A tyrosine on a loop, lying beside the face of a helix, marks this site on the ferric uptake regulation protein from Chlorobiaceae. The binder is a 76-residue minibinder that approaches it with two helices. All structures and binding outcomes here are computed, and none is backed by experiment.

Target sequence: MLTQNRKKNTRERHEQARQAESIFKASMKEEGYRCTQERLTVLREIYESDSHLDADEIFVRLKKKNISISRATVYHTLDLLFKFHLVNKIDLGHKHTHYEKSYGVGNHLHIICEQCDRVVEVHSDELNRILDTLCEQNGFSLGSFSLQVFAKCQSEGKKGKCNLKAIAEKH

Starting binder: QTDEEQIAIIREYIRGLEERLREGHLSRRQEAEAKRQIAYLLQLIRRMKRRMRRRRHHRRHGGRRSRRHRHRHRRR

The two are predicted to dock like this:
């Protein structure tokens, strides 16, 4: 049973994905690239996800859907999506570059589990205010930030299991 | 989807970005990013319209018409 907020967010993600798809098709045509169905599924995976994805995660998801696409094509498609301002790149420390949709994403911090590689996205107005103040005190205007916090999942009584899914679902 | 339909979708996306800018909840960096996105999308629309005008111009000089579905096409 979905809450009202989950239903609204799902419909918004689908609408955003449709809009992004039209922008991607138009951009590809104007740049002389073929916008294949396989490349469109790369965009859809990012826009319909609640989380960030790296290229390997996208490749695995597409393979599970029986979509034939090379890893090289996945990487090239991600570069095009970045060039067309449809995705943002996220640096999460030692891991591969992660990608998230551009539309609707504000400044935030990422809490990264050292045990399972999962990332929880947290938005904090308080953190924004602190960073804005620090920038101003040092003669800068705050532009954007990506803050990574490396942590360990709290156990729920099952030894060795990461509990990031349960934490994300509460928010 | 037709080029006109794509342009309408892109314009709707731009209006969403403009609304976010108006709401005032974006940082200065986010505002700059949204403005760059809008600038890119407006340029994309101009390029699409330029191509569409060349297509219509080409048809007037070389073809008889019917617009979207296949009828006889003559080019000169």
């Amino acid at each position: 049973m979905l809450t009202q907020n989950r239903k609204k967010n799902t419909r918004e993600r689908h609408e955003q994905a449709r809009q992004a798809e039209s922008i991607f098709k138009a951009s590809m045509k104007e740049e002389g690239y073929r916008c294949t169905q396989e490349r469109l599924t790369v965009l859809r995976e990012i826009y319909e996800s609640d989380s960030h994805l790296d290229a390997d995660e996208i490749f695995v998801r597409l393979k599970k859907k029986n979509i034939s696409i090379s890893r090289a094509t996945v990487y090239h498609t991600l570069d095009l999506l970045f060039k067309f301002h449809l995705v943002n790149k996220i640096d999460l420390g030692h891991k591969h570059t992660h990608y998230e949709k551009s539309y609707g994403v504000g400044n935030h911090l990422h809490i990264i589990c050292e045990q399972c590689d999962r990332v929880v996205e947290v938005h904090s107005d308080e953190l924004n205010r602190i960073l804005d103040t620090l920038c101003e005190q040092n003669g800068f205007s705050l532009g954007s930030f990506s803050l990574q916090v490396f942590a360990k999942c709290q156990s729920e009584g099952k030894k060795g299991k990461c509990n990031l899914k349960a934490i994300a679902e509460k928010h | 989807q037709t080029d006109e339909e794509q342009i309408a979708i892109i314009r709707e996306y731009i209006r969403g970005l403009e609304e976010r800018l108006r709401e005032g909840h974006l940082s200065r960096r986010q505002e700059a990013e949204a403005k760059r996105q809008i600038a890119y999308l407006l340029q994309l629309i101009r390029r699409m319209k330029r191509r569409m005008r060349r297509r219509r111009h080409h048809r007037r000089h070389g073809g008889r018409r019917s617009r979207r579905h296949r009828h006889r096409h003559r080019r000169r």

At the start, the binder's first helix lies against target Q19, S22, I23 and that tyrosine, Y103. Its second helix runs past target F84, H85 and A26 to the charged patch of K29, E30 and E31. Each round mutates the best design so far, called the reference, and is compared with it.

Modeling suggests that with I10V+L41F the binder loses much of its affinity. In the reference, binder L41 rests on target I23, while binder I10 grazes target I23 and A26. The variant cannot be placed reliably. Phenylalanine may crowd this spot, though the smaller valine could also contribute.

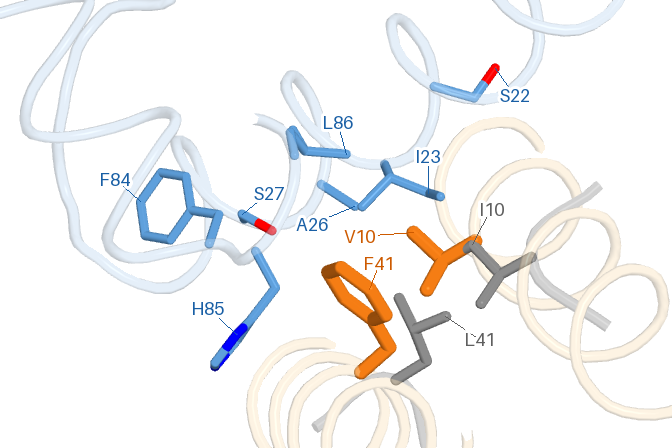
L41F+I10V on the earlier pose near target I23, A26 and F84, with old side chains gray, new ones orange and target residues blue. Here and below, any dashes link polar atoms that lie close in one sampled model; only those that persist from model to model count as bonds in the text.

Judged against the reference, E12H+Y13L confers weaker predicted binding. Histidine removes a like-charge approach to target E15 but finds no steady partner. Leucine keeps target Q19 and I23 yet loses Y103, suggesting that an aromatic ring's reach matters. The binder shifts: its Q37 meets target Y103, while its Q1 and I9 lose contacts on the target helix.

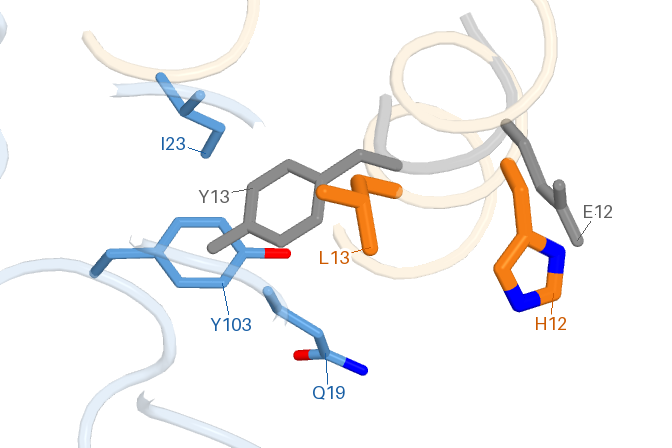
Y13L+E12H near target Q19, I23 and Y103, with the old binder overlaid on the new pose.

Next is the binder carrying G16T+L44F, which is predicted to fall far below the reference. Binder G16 has no steady target contact, whereas L44 sits against target A26 and E30. No dependable pose emerges, perhaps because a rigid ring is too bulky for the space leucine fills.

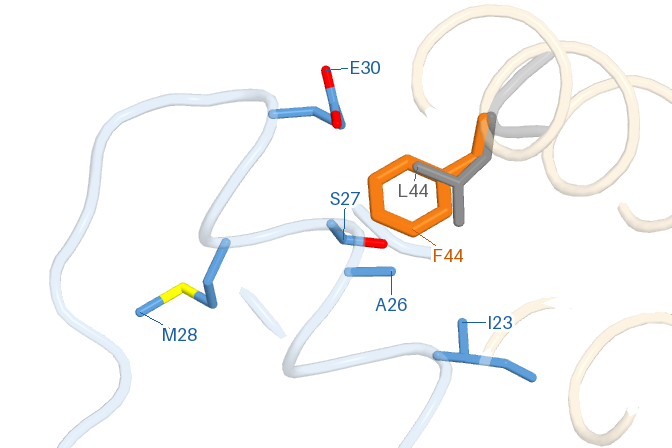
L44F on the earlier pose, beside target A26, S27 and E30.

The modeled complex with the Y13T+L44P variant holds together far less tightly than the reference. Its geometry is uncertain, but both mutations are suspect. Threonine is probably too short to span target Q19, I23 and Y103, and proline tends to disrupt a helix, here one facing target A26 and E30.

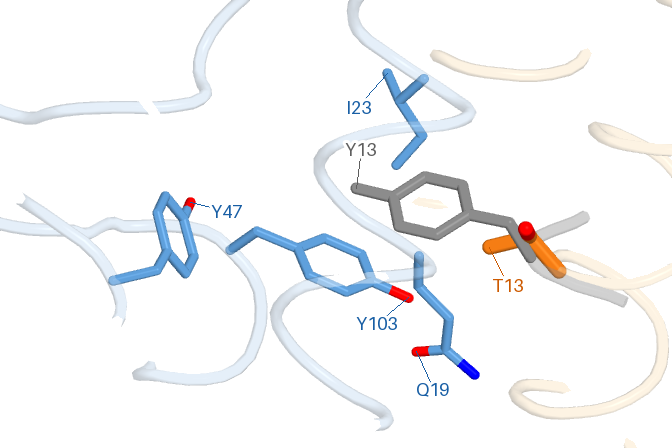
Y13T with target Q19, I23, Y47 and Y103.

The E12D+M48L variant should bind far less tightly than the reference. Aspartate retains the negative charge that lies near target E15, and branched leucine replaces a flexible methionine lying across target A26 and E30. Lost reach is plausible, but there is no trustworthy pose to check.

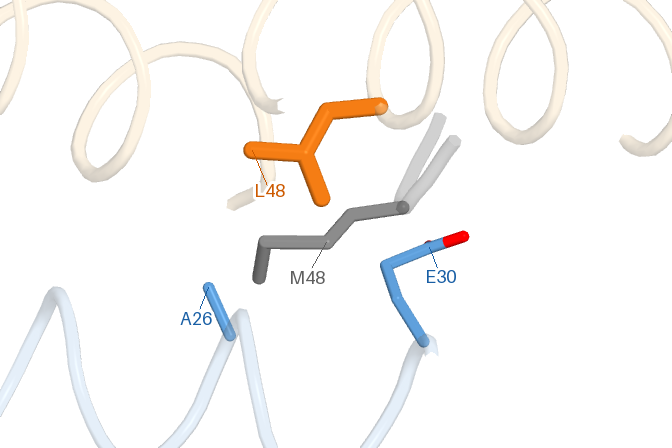
M48L with target A26 and E30.

Modeling suggests that Q30K+M48L costs the binder a great deal of affinity. Binder Q30 only brushes target V105, G106, N107 and G143, and the variant's placement is unresolved. Sharing M48L with the previous round casts suspicion on leucine, although it is never tested alone.

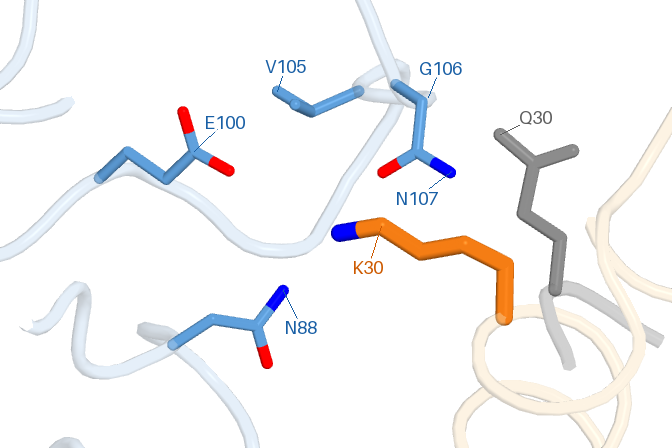
Q30K among target N88, E100, V105, G106 and N107.

Judged against the reference, Y13W+R20Q confers improved predicted binding. Tryptophan keeps target Q19, I23 and Y103 and adds A20 and Y47, so its larger ring probably fills this hollow better. Binder Q20, like the arginine before it, only skims the target. Elsewhere, binder E12 and Q37 gain hydrogen bonds to target Q19 and S102, respectively. Both mutations enter the reference.

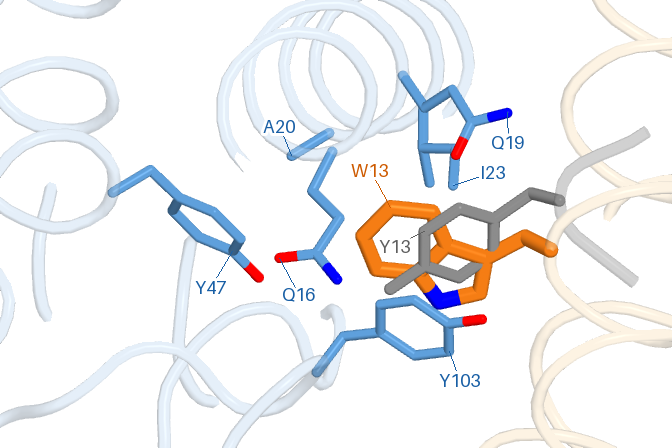
Y13W among target Q19, A20, I23, Y47 and Y103.

The complex with the I9K+E12R+L44V variant is predicted to be far weaker than the new reference. Positive charges replace binder I9, which lies against target Q19 and S22, and binder E12, which hydrogen-bonds to that same Q19. Valine shortens the side chain facing target A26 and E30 and suits helices less well. With no reliable pose, these possible costs cannot be separated.

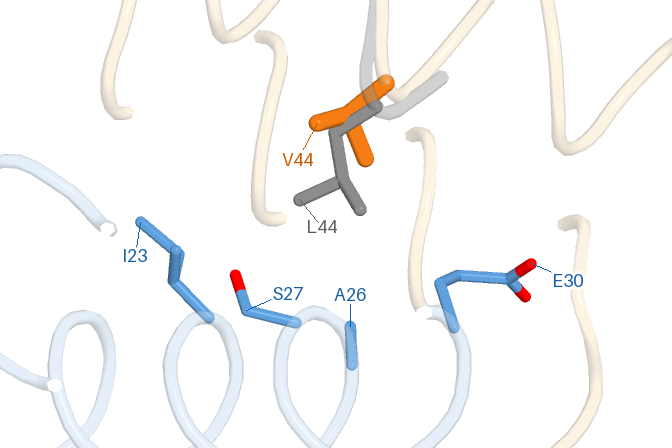
L44V on the earlier pose, near target I23, A26 and E30.

The Q1N+M48V variant should bind much less tightly than the reference. Asparagine preserves the hydrogen bond to target S22, while valine keeps target E30 but no longer reaches A26. That points toward a need for length at binder position 48.

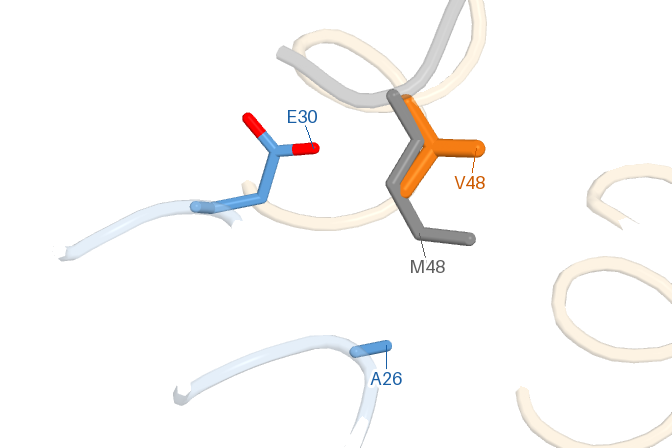
M48V opposite target A26 and E30.

Modeling suggests that with E33Q+M48R the binder's affinity drops sharply. Glutamine gains a hydrogen bond to target N88 and arginine a salt bridge to target E30. However, arginine gives up target A26 and approaches the like-charged K29. The pose shifts, and binder R51 leaves target K29. The new polar contacts apparently do not make up for methionine's nonpolar fit.

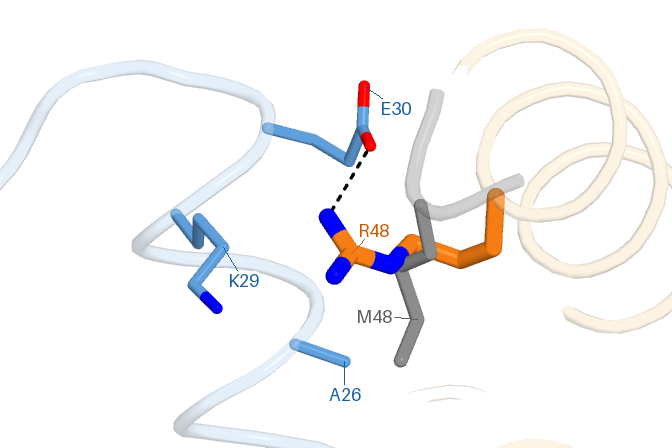
M48R with target A26, K29 and E30.

Against the reference, Q1E+Q6W confers stronger predicted binding. Binder position 1 keeps its hydrogen bond to target S22. Where binder Q6 hardly reaches the surface, tryptophan lies across target S22, K25, A26 and K29, plausibly covering the alanine and the hydrocarbon stems of the lysines. Binder E33 also gains packing and a hydrogen bond with target N88. Both mutations are carried forward.

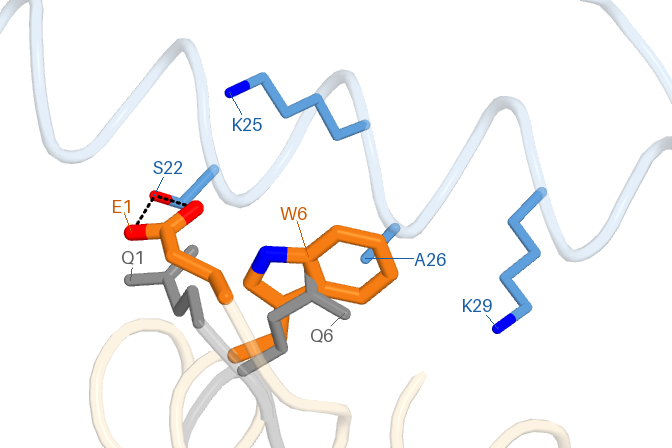
Q6W+Q1E along target S22, K25, A26 and K29.

The binder carrying Q30M+R47F is expected to underperform the reference by a wide margin. In the reference, binder Q30 now hydrogen-bonds to target N107 and the G143 backbone. Binder R47 bonds to the backbone of target E30 and forms a salt bridge with E31. Nonpolar replacements cannot reproduce this chemistry, which may be why no convincing pose is found.

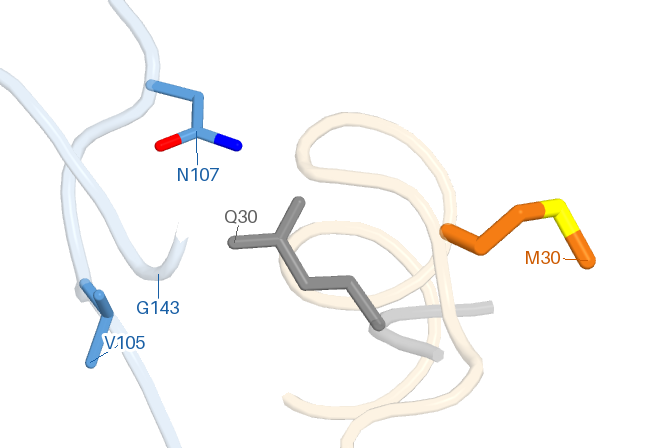
Q30M on the earlier pose, near target V105, N107 and G143.

The computed complex with the G16E+R51K variant is far less tight than the reference, and its arrangement is uncertain. Glutamate adds bulk and charge where glycine just grazes target Y103. Lysine stays positive but may not reproduce arginine's packing against target K29 and E30 or its salt bridge to E30.

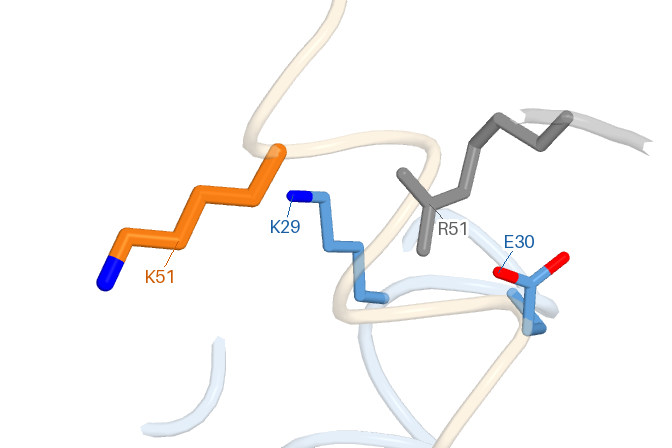
R51K on the earlier pose, beside target K29 and E30.

The E1Q+H25E+Q37H variant should bind far more weakly than the reference. It has no reliable pose, but glutamine at binder position 1 has already bonded to target S22, so the other mutations are likelier causes. Binder H25 touches target H123 and makes a backbone hydrogen bond to N128. Binder Q37 links target S102 and the H85 backbone through hydrogen bonds that a histidine ring may be unable to match.

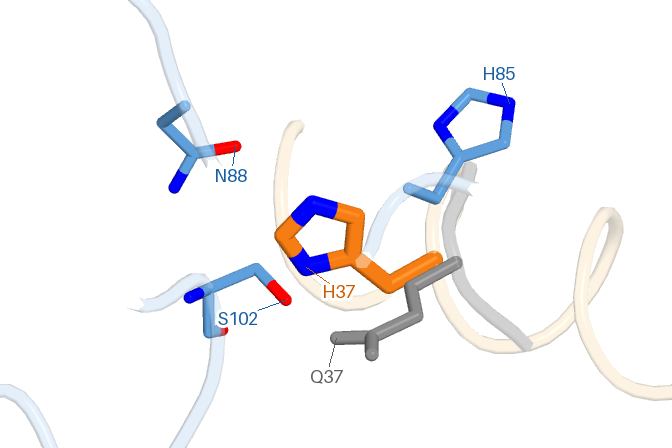
Q37H on the earlier pose, among target H85, N88 and S102.

Modeling suggests that with S27Q+E33L+R55T the binder gains affinity. Binder S27 has no steady contact in the reference, whereas the longer glutamine lies against target F145 and L147 and hydrogen-bonds to the L147 backbone. Leucine stays against target N88 without the hydrogen bond, and threonine removes a positive charge near target K29. Binder H25 also gains contacts with target N128 and D132. Added reach and reduced repulsion may both help, and all three mutations join the reference.

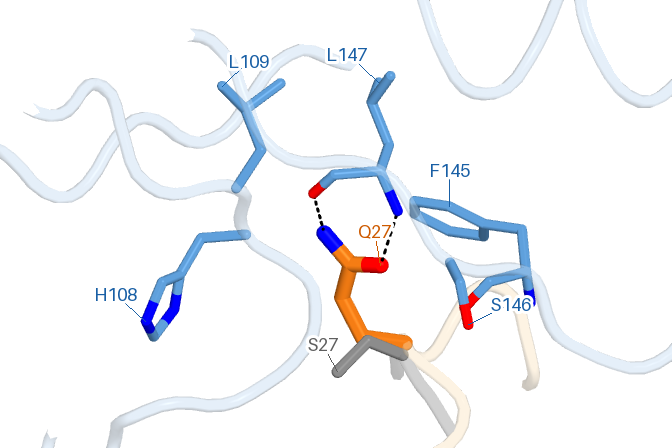
S27Q near target H108, F145 and L147, with the old binder overlaid on the new pose.

Judged against the reference, Y40F+M48K confers greatly diminished predicted binding. Binder Y40 rests on target F84 and H85 and hydrogen-bonds to target S27, a bond phenylalanine cannot make. Lysine puts a charge where methionine covers target A26 and E30. Either could explain why the variant cannot be placed with confidence.

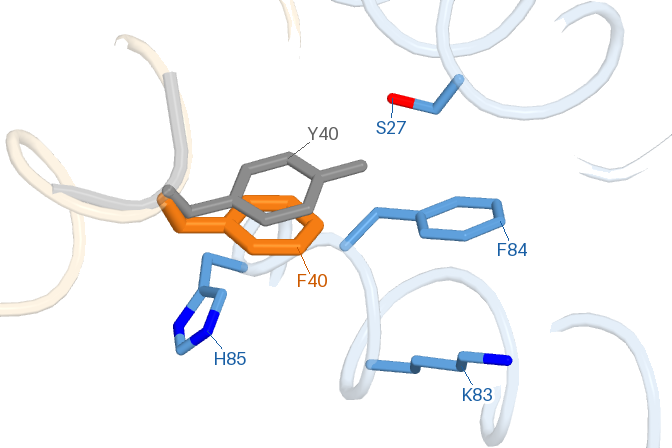
Y40F on the earlier pose, near target S27, F84 and H85.

Next is the binder carrying R29E+E31R, which roughly matches the reference in predicted binding. Binder position 29 loses its hydrogen bond to the target K89 backbone, and position 31 remains marginal. Binder H25 and Q27 gain bonds to the backbones of target N128 and H108, while binder L26 loses its backbone bond with target F145. These changes may cancel, and the reference stands.

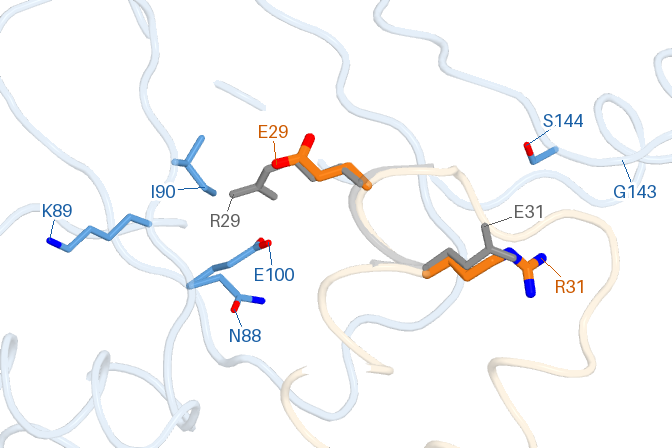
R29E+E31R with target N88, K89, G143 and S144.

The complex with the I10Y+L17E variant is expected to be much weaker than the reference. In the reference, binder I10 touches target I23 and binder L17 touches target Y103. Tyrosine may overfill the first spot and glutamate may be too polar for the second, though no dependable pose confirms either idea.

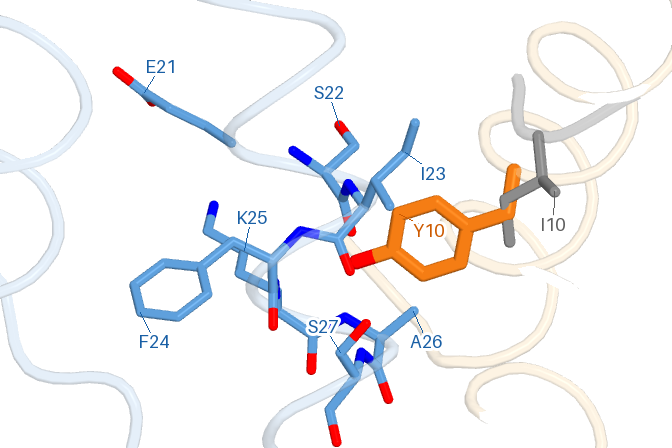
I10Y on the earlier pose, beside target S22, I23 and A26.

The best design overall carries Q1E+Q6W+Y13W+R20Q+S27Q+E33L+R55T. It is predicted to bind far better than the start, with a confidently modeled interface.

Final binder: ETDEEWIAIIREWIRGLEEQLREGHLQRRQEALAKRQIAYLLQLIRRMKRRMRRTRHHRRHGGRRSRRHRHRHRRR

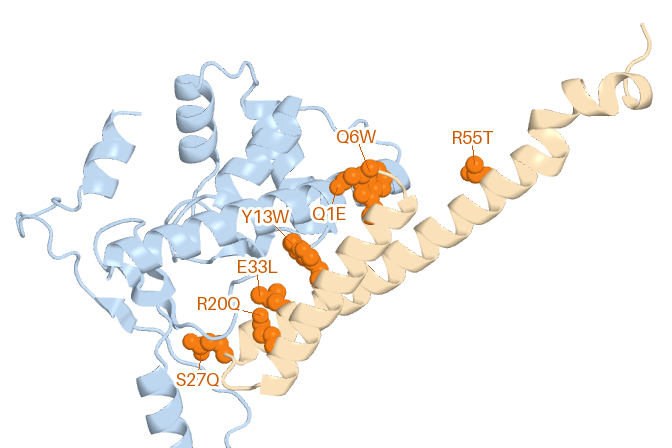
The whole final complex, with the target pale blue, the binder pale orange and side chains that differ from the start as orange spheres.

The predictions favor large aromatics on the binder's first helix: W6 across target S22, K25, A26 and K29, and W13 among target A20, I23, Y47 and Y103. Aliphatic binder residues I9, I10, L17 and L41 complete that surface, while binder L44 and the long, flexible M48 cover target A26 and E30.

Around this core, the models favor polar side chains with enough reach. Binder Q27 bonds to the backbone of target L147, binder Q30 to target G106 and H108, binder Q37 to target H85 and S102, and binder Y40 to target S27. Binder L26 and R28 pair their backbones with target F145, and binder D3, R47 and R51 form salt bridges with target K29, E31 and E30, respectively.

The predictions argue against shrinking binder position 13, replacing L44 or M48, forcing rings into positions 10 and 41, charging the nonpolar contacts, or stripping polar groups from positions 30, 40 and 47. Every round combines mutations, so each preference for a single position remains an inference.